# Substitutions in a minibinder against a Bacillota oligo-1,6-glucosidase

The binder covers a largely hydrophobic surface on an oligo-1,6-glucosidase/trehalose-6-phosphate hydrolase from Bacillota, made up of a β-strand, the loops around it and flanking helices. Structures and outcomes are computed, with binding effects predicted from modelled interfaces rather than measured.

Target sequence: MERKYWKESVIYELYTRSFMDSDGDGIGDMGGILKKIEYLEYLGVDTVWLPPIYVSPNVDHGYDVKEFRAIQPEYGTMAQFDSLLAELHRRGIKLILDIVPNHTSIEHEWFQQAKTSKDNPYHDYYIWETANADDSPPSNWTSHLGRSAWTWNEQTEEYYLHLYSEEQPDLNWDNPRVRNICYHAVLA

Starting binder, 66 residues: MKAEVFPLPEPNHYLASVPPDEDDPDSEIILYMNIHPYHLRKYKTEEEKKEFLALIAMFFIANLLN

Backbone model:
Amino acid sequence: MERKYWKESVIYELYTRSFMDSDGDGIGDMGGILKKIEYLEYLGVDTVWLPPIYVSPNVDHGYDVKEFRAIQPEYGTMAQFDSLLAELHRRGIKLILDIVPNHTSIEHEWFQQAKTSKDNPYHDYYIWETANADDSPPSNWTSHLGRSAWTWNEQTEEYYLHLYSEEQPDLNWDNPRVRNICYHAVLA
Amino acid sequence: MKAEVFPLPEPNHYLASVPPDEDDPDSEIILYMNIHPYHLRKYKTEEEKKEFLALIAMFFIANLLN
Repeated sequence: MERKYWKESVIYELYTRSFMDSDGDGIGDMGGILKKIEYLEYLGVDTVWLPPIYVSPNVDHGYDVKEFRAIQPEYGTMAQFDSLLAELHRRGIKLILDIVPNHTSIEHEWFQQAKTSKDNPYHDYYIWETANADDSPPSNWTSHLGRSAWTWNEQTEEYYLHLYSEEQPDLNWDNPRVRNICYHAVLA
Repeated sequence: MKAEVFPLPEPNHYLASVPPDEDDPDSEIILYMNIHPYHLRKYKTEEEKKEFLALIAMFFIANLLN
């Protein structure tokens, strides 16, 4: 099942924003996907893949997530997402959702609090280092954009790590408290 | 119940399959994730990496689907 699933599937990548606008605002939405559900079935796809649909400032096409528990308002509502999931499943079409564990948006509440003080409870959710003696960044790592992977934060006098853009600070998965967020959310 | 994690051919890209609820066999969700290898560097085996990634997948399922 493991190795054969994705090799034997017809996967349709569906970028919500550009697929079909159902409410006339010039932006594709889930209402539009729902209106085209029979077309997707006609194509004979086994799986639909949605790139990120979460609340985002959209600096990086939705991969800079500001709130992962909410649907980007321009794309629709959670109820419409539930309907989409139900309609796909009723037709035997699987859904792949994109999730973003590497980083958050700088606009995410965790980072907005983390940057205010070294004592803030969210500070250690991100990766911080002090400058070298000559004020240079802690390492010579470069981000995907070809600039330093470290950006200076005046409030705490530290650099924060971002292996992607400076608008996407990396989560500190080495921190047990960050990992424990996952344990607490995966309930009883 | 755990997500099953499958590495994709592209390095650092993974799928996680969350098994369907027995009361709702159509509840299966597949998650796609890309994570920089820096965050996986301390895991010595593929099984350790998969366990970590499965935990992340279950977190997102719990938070998205309520």

The binder's third strand pairs with target L95 to I99. Its first helix lies by target W141, L163 and D170, and its second runs from target W173 and C182 toward F68 and F81. Each design is built on and compared with the current lead, initially the starting binder. Substitutions always refer to the binder.

## The paired strand and the second helix

S27→I with Y32→P ranks far lower. Loop residue I27 gains contact with target H89, but proline in the strand has no amide hydrogen to donate, and the backbone hydrogen bond to target L97 disappears. Binder I30 also loses its bond to target L95. Disrupted strand pairing is the likely cause, although the substitutions are not tested separately.

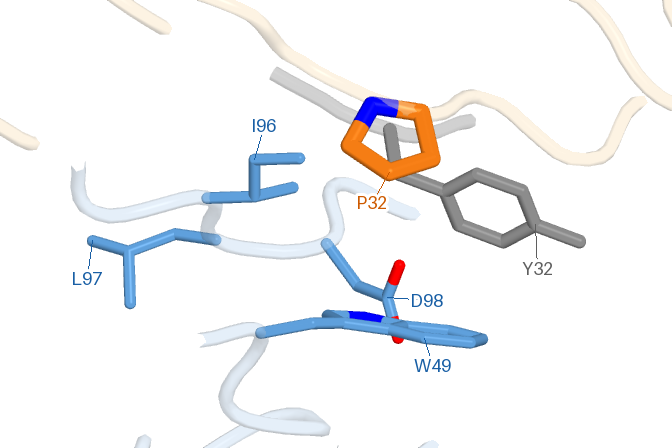
Y32→P beside target W49, I96, L97 and D98, with the old side chain gray, the new one orange and target residues blue. The close-ups each come from a single predicted structure, whose polar contacts are dashed; the text follows the consensus of the predictions, so the two can differ.

The design with I30→L and Y32→W ranks level with the current lead. Both strand residues keep their backbone hydrogen bonds, while L30 adds contact with target K94 and W32 with target I96. With the pairing intact, the extra contacts bring no evident gain, and the starting binder is retained.

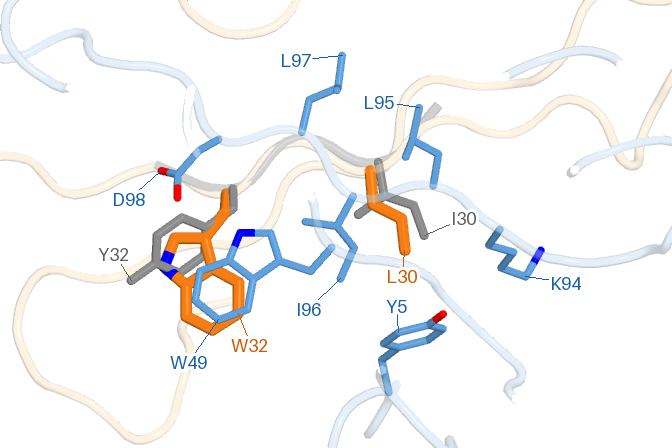
I30→L and Y32→W with target Y5, W49 and K94 through D98.

Combining M33→L and L55→Y is computed to be about neutral. In the strand, L33 still meets target I99 but loses P101. In the second helix, Y55 remains against target C182 and Y183 and adds a hydrogen bond to the backbone of target R179. Gains and losses may offset each other, and neither substitution is kept.

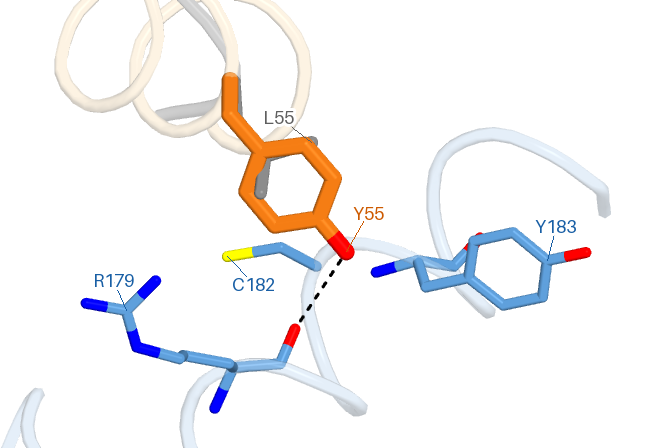
L55→Y near target R179, C182 and Y183.

A62→S together with N63→L ranks higher. Both lie late in the second helix, where S62 only grazes target A185, which alanine rested against. L63 gives up asparagine's hydrogen bond to target R69 but lies against both that residue and target F68. Covering an aromatic ring with a nonpolar side chain plausibly supplies the gain, though the credit belongs to the pair. This design becomes the current lead.

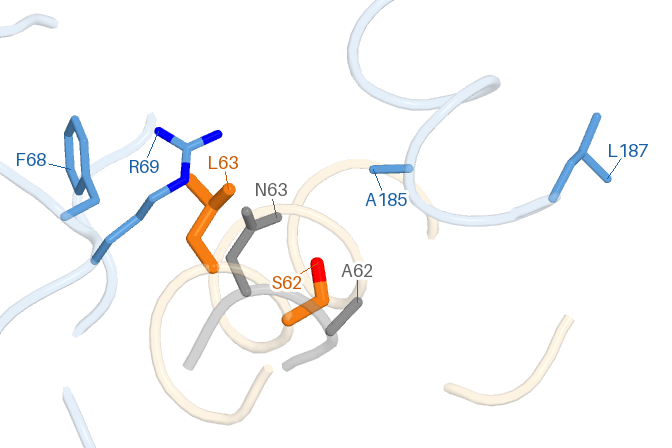
N63→L and A62→S with target F68, R69, A185 and L187.

L31→K with F60→L is computed to be strongly unfavorable, and the binder cannot be placed with confidence. In the current lead, strand residue L31 touches target I99, and helix residue F60 sits among target F68, I99, P101 and W173. Adding a charge and removing an aromatic ring could each disturb this hydrophobic cluster, but there are no reliable new contacts to check.

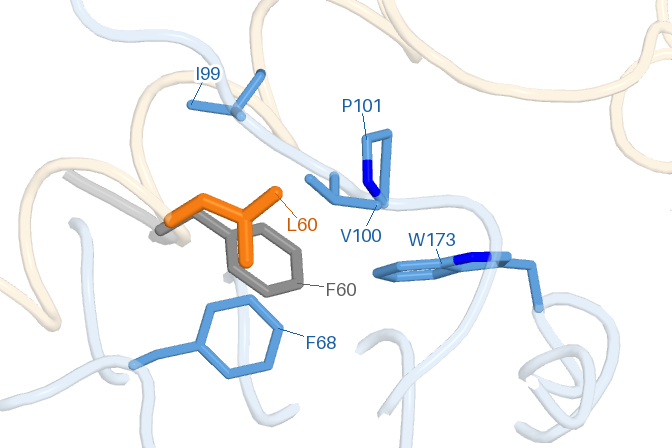
F60→L among target F68, I99, V100, P101 and W173.

The pairing of M33→V and M58→R is computed to be favorable. V33 preserves methionine's contacts with target I99 and P101, and its β-branched side chain generally suits a strand. Its neighbor N34 gains contact with target Y63 and a hydrogen bond to target D98. In the helix, M58 only brushed target V186, and R58 has no stable partner. A better seated strand is one possible explanation, and both substitutions enter the current lead.

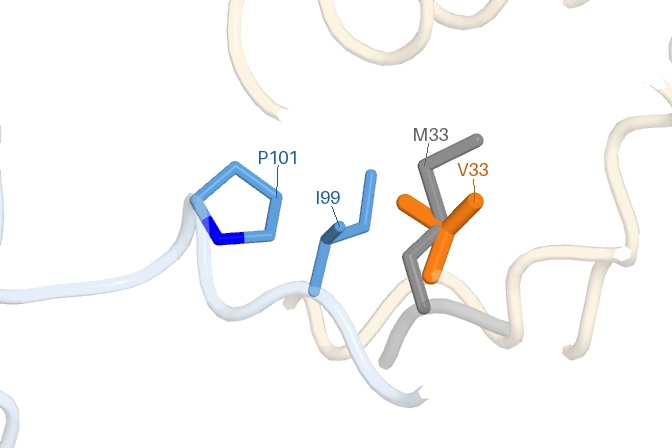
M33→V against target I99 and P101.

## Contacts around target C182

With E28→Q and F59→A, the design ranks lower. Just before the paired strand, Q28 loses glutamate's salt bridge to target K94 and its backbone hydrogen bond to target H89. In the second helix, F59 spanned target I181, C182 and A185, whereas alanine reaches only C182. Either loss could account for the decline.

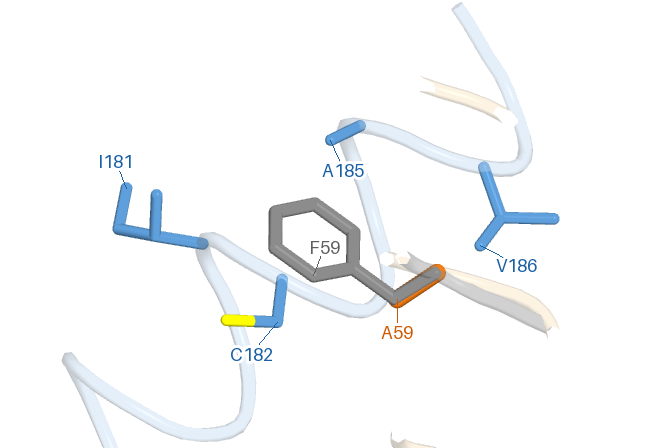
F59→A with target I181, C182, A185 and V186.

R41→H plus F59→D is computed to be unfavorable. Histidine in the first helix fails to replace arginine's salt bridge to target D174. D59 touches target C182 and Y183 and forms a hydrogen bond to the latter's backbone, but leaves I181 and A185. A short carboxylate is probably a poor replacement for a ring on this nonpolar patch, although the lost salt bridge may contribute.

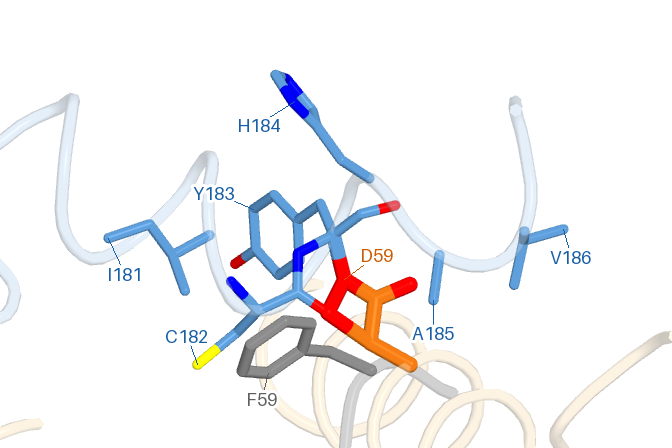
F59→D beside target I181 through V186.

## The strand and the hydrophobic cluster beside it

P19→R and Y32→N leave the ranking essentially unchanged. Loop position 19 has no persistent target contact with either side chain. N32 retains the backbone hydrogen bonds to target L97 and I99 and adds a hydrogen bond to target D98. The pair is not adopted, but it suggests that position 32 needs its backbone more than its aromatic ring.

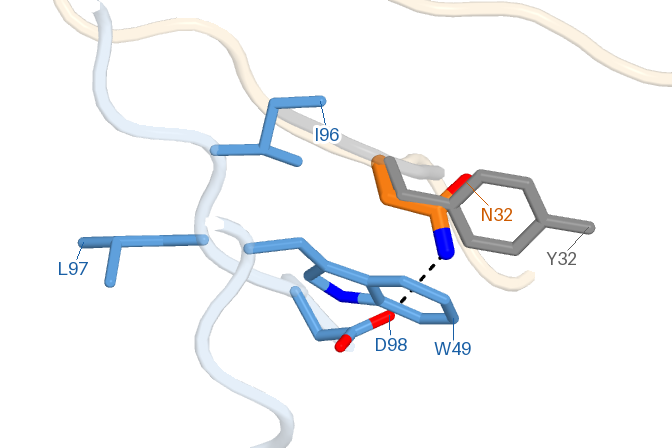
Y32→N with target W49, I96, L97 and D98.

The design carrying I29→V and H36→N ranks lower. Strand residue V29 still touches target L85 and L97. Loop residue N36, like histidine, contacts target L163 and bonds through its backbone to target N102. Both side chains are smaller, but the unchanged contacts do not explain the decline.

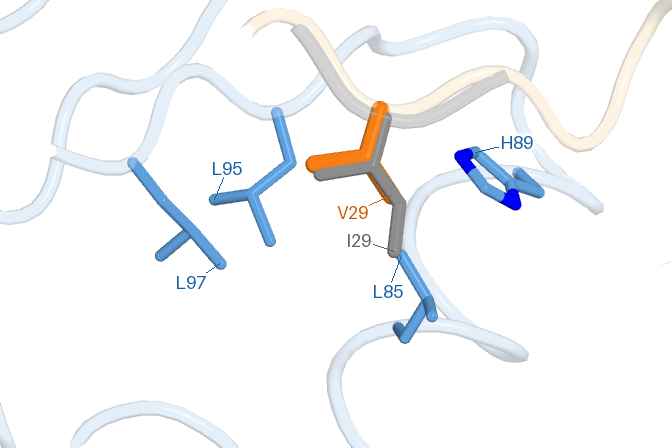
I29→V with target L85, H89, L95 and L97.

Introducing L55→F and F60→L into the second helix ranks far lower. F55 adds target R179 to the contacts leucine made. L60 keeps target F68, I99 and P101 but no longer reaches W173, and binder N34 loses hydrogen bonds to the target backbone. Both designs containing L60 fall steeply, which suggests that leucine underfills this site, though neither isolates the substitution.

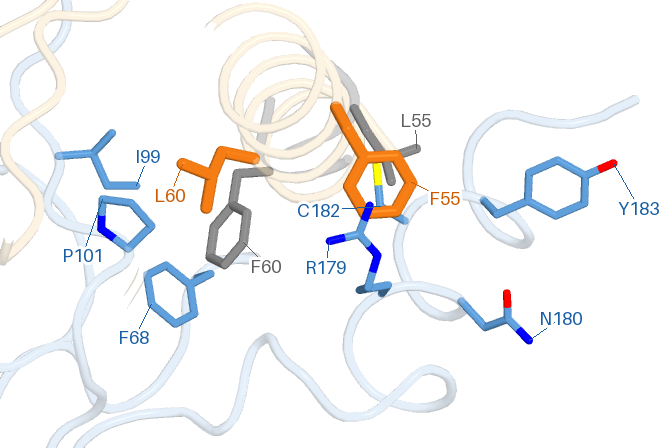
F60→L and L55→F with target F68, I99, P101, R179, N180, C182 and Y183.

F59→Y with F60→Y is computed to make little difference. Each tyrosine preserves the contacts of the phenylalanine it replaces, and Y60 also touches target V100. Both sites appear to tolerate a hydroxyl when the ring remains. The current lead keeps its phenylalanines.

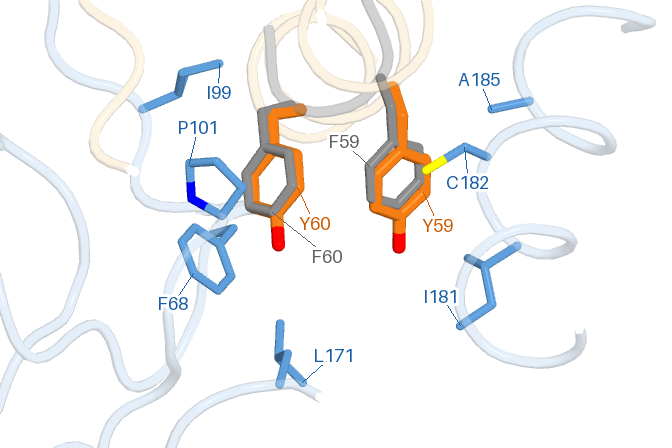
F60→Y and F59→Y with target F68, I99, P101, L171, I181, C182 and A185.

## The margins of the interface

Y32→H combined with L65→R is computed to be unfavorable. H32 keeps the strand pairing, touches target W49 and forms a hydrogen bond to target D98. At the end of the second helix, L65 only skimmed target M78 and F81, whereas R65 rests against F81 and forms a salt bridge with target D82. Binder N34, however, loses its contacts with target Y63 and D98 and a backbone bond to I99, which may outweigh these additions.

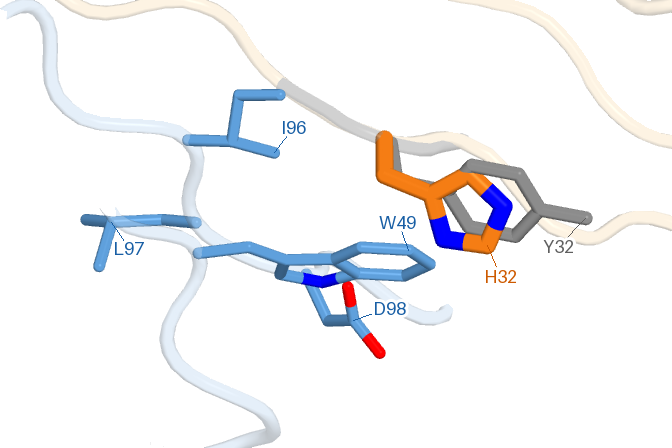
Y32→H near target W49, I96, L97 and D98.

Changing the helix's terminal leucines, L64→M and L65→M, ranks lower. M64 retains target Y54 but loses M78 and F81, and M65 has no lasting contact. Binder L63 also loses target F68, and binder F60 loses target W173. The more flexible methionines may anchor this end of the helix less well.

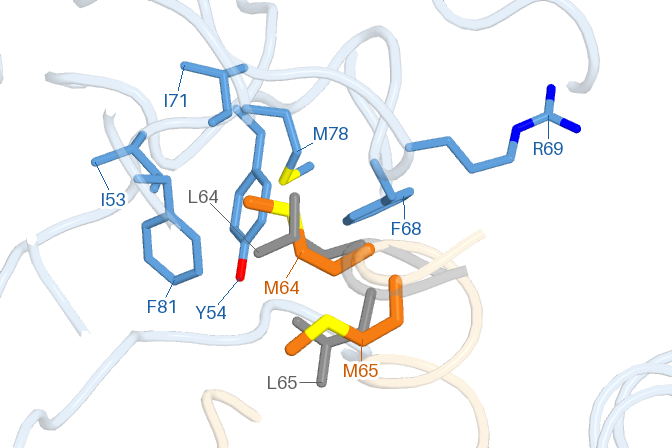
L64→M and L65→M with target I53, Y54, F68, R69, I71, M78 and F81.

The E28→N and L55→A design also ranks below the current lead. N28 touches target H89 and K94 and bonds to the backbone of target I93 and L95, but cannot form the salt bridge to K94. A55 keeps target Y183 and loses C182. The added hydrogen bonds apparently do not compensate for the missing charge, the smaller helix side chain, or both.

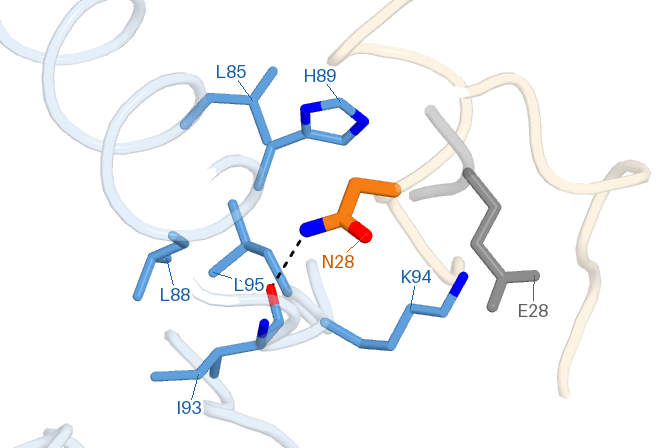
E28→N with target L85, L88, H89, I93, K94 and L95.

## The first helix and its partners

H39→S with F59→E is computed to be unfavorable. In the first helix, H39 bonded to target D170 and lay against target W173, and serine trades these contacts for a hydrogen bond to target N102. E59 bonds to the backbone of target C182 but gives up the ring's packing against I181, C182 and A185. The result fits a preference for an aromatic residue at 59, though H39→S may share responsibility.

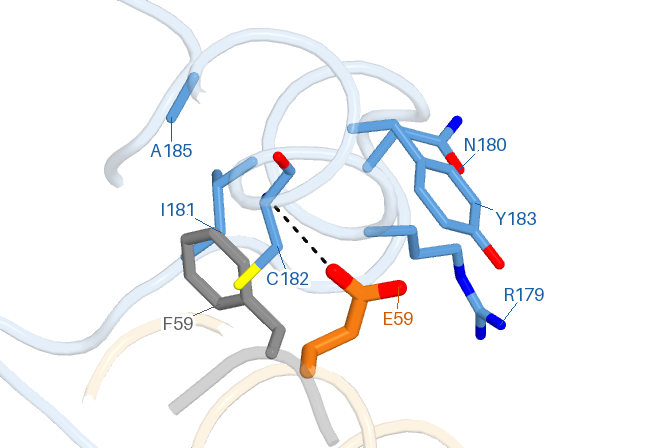
F59→E with target R179 through Y183 and A185.

Y38→P and S62→G together rank far lower. Y38 lay against target W141 and L163, whereas proline only grazes L163. Position 62 has no stable target contact before or after, but glycine generally destabilizes helices. Binder N34 also loses contacts with target Y63, D98 and I99. Lost aromatic packing and a weakened second helix are both plausible causes.

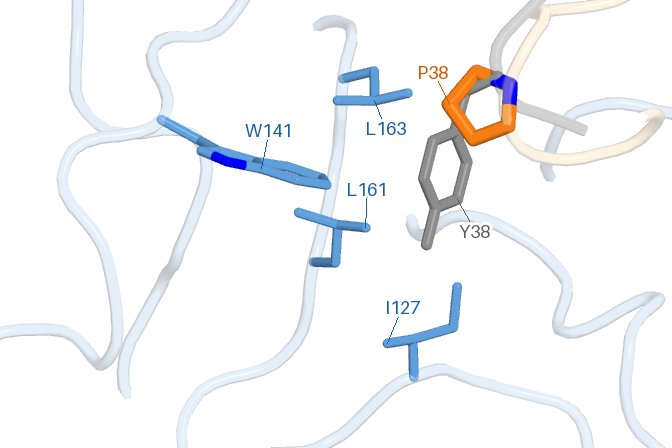
Y38→P with target I127, W141, L161 and L163.

## What the predictions favor

The best design carries M33→V, M58→R, A62→S and N63→L. It ranks far higher than the starting binder, and its interface is predicted with confidence.

Final binder: MKAEVFPLPEPNHYLASVPPDEDDPDSEIILYVNIHPYHLRKYKTEEEKKEFLALIARFFISLLLN

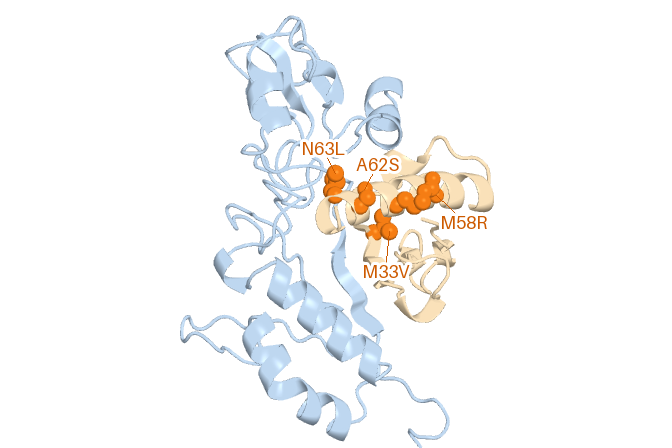
The final complex, with the target pale blue, the binder pale orange and side chains that differ from the start shown as orange spheres.

The predictions favor a binder strand that pairs with target L95 to I99 through the backbone of positions 30 and 32 and continues through N34. Nonpolar side chains at binder 29, 31 and 33 cover target L85, L97, I99 and P101. Position 32 can accept tyrosine, tryptophan or asparagine.

The second helix is favored with aromatic rings at 59, against target I181, C182 and A185, and at 60, among target F68, I99, P101 and W173. A side chain at least as large as leucine suits binder 55, and leucines at 63 and 64 cover target F68, M78 and F81. At the margins, the predictions favor keeping binder Y38 against target W141, binder H39 against target D170, and the salt bridges from binder E28 to target K94 and binder R41 to target D174.

Because substitutions come in pairs, these preferences are inferences. The predictions argue against proline in the paired strand or at 38, glycine at 62, lysine at 31, leucine at 60, and small or acidic residues at 59. Added hydrogen bonds do not rescue the designs that give up hydrophobic packing at 55 or 59.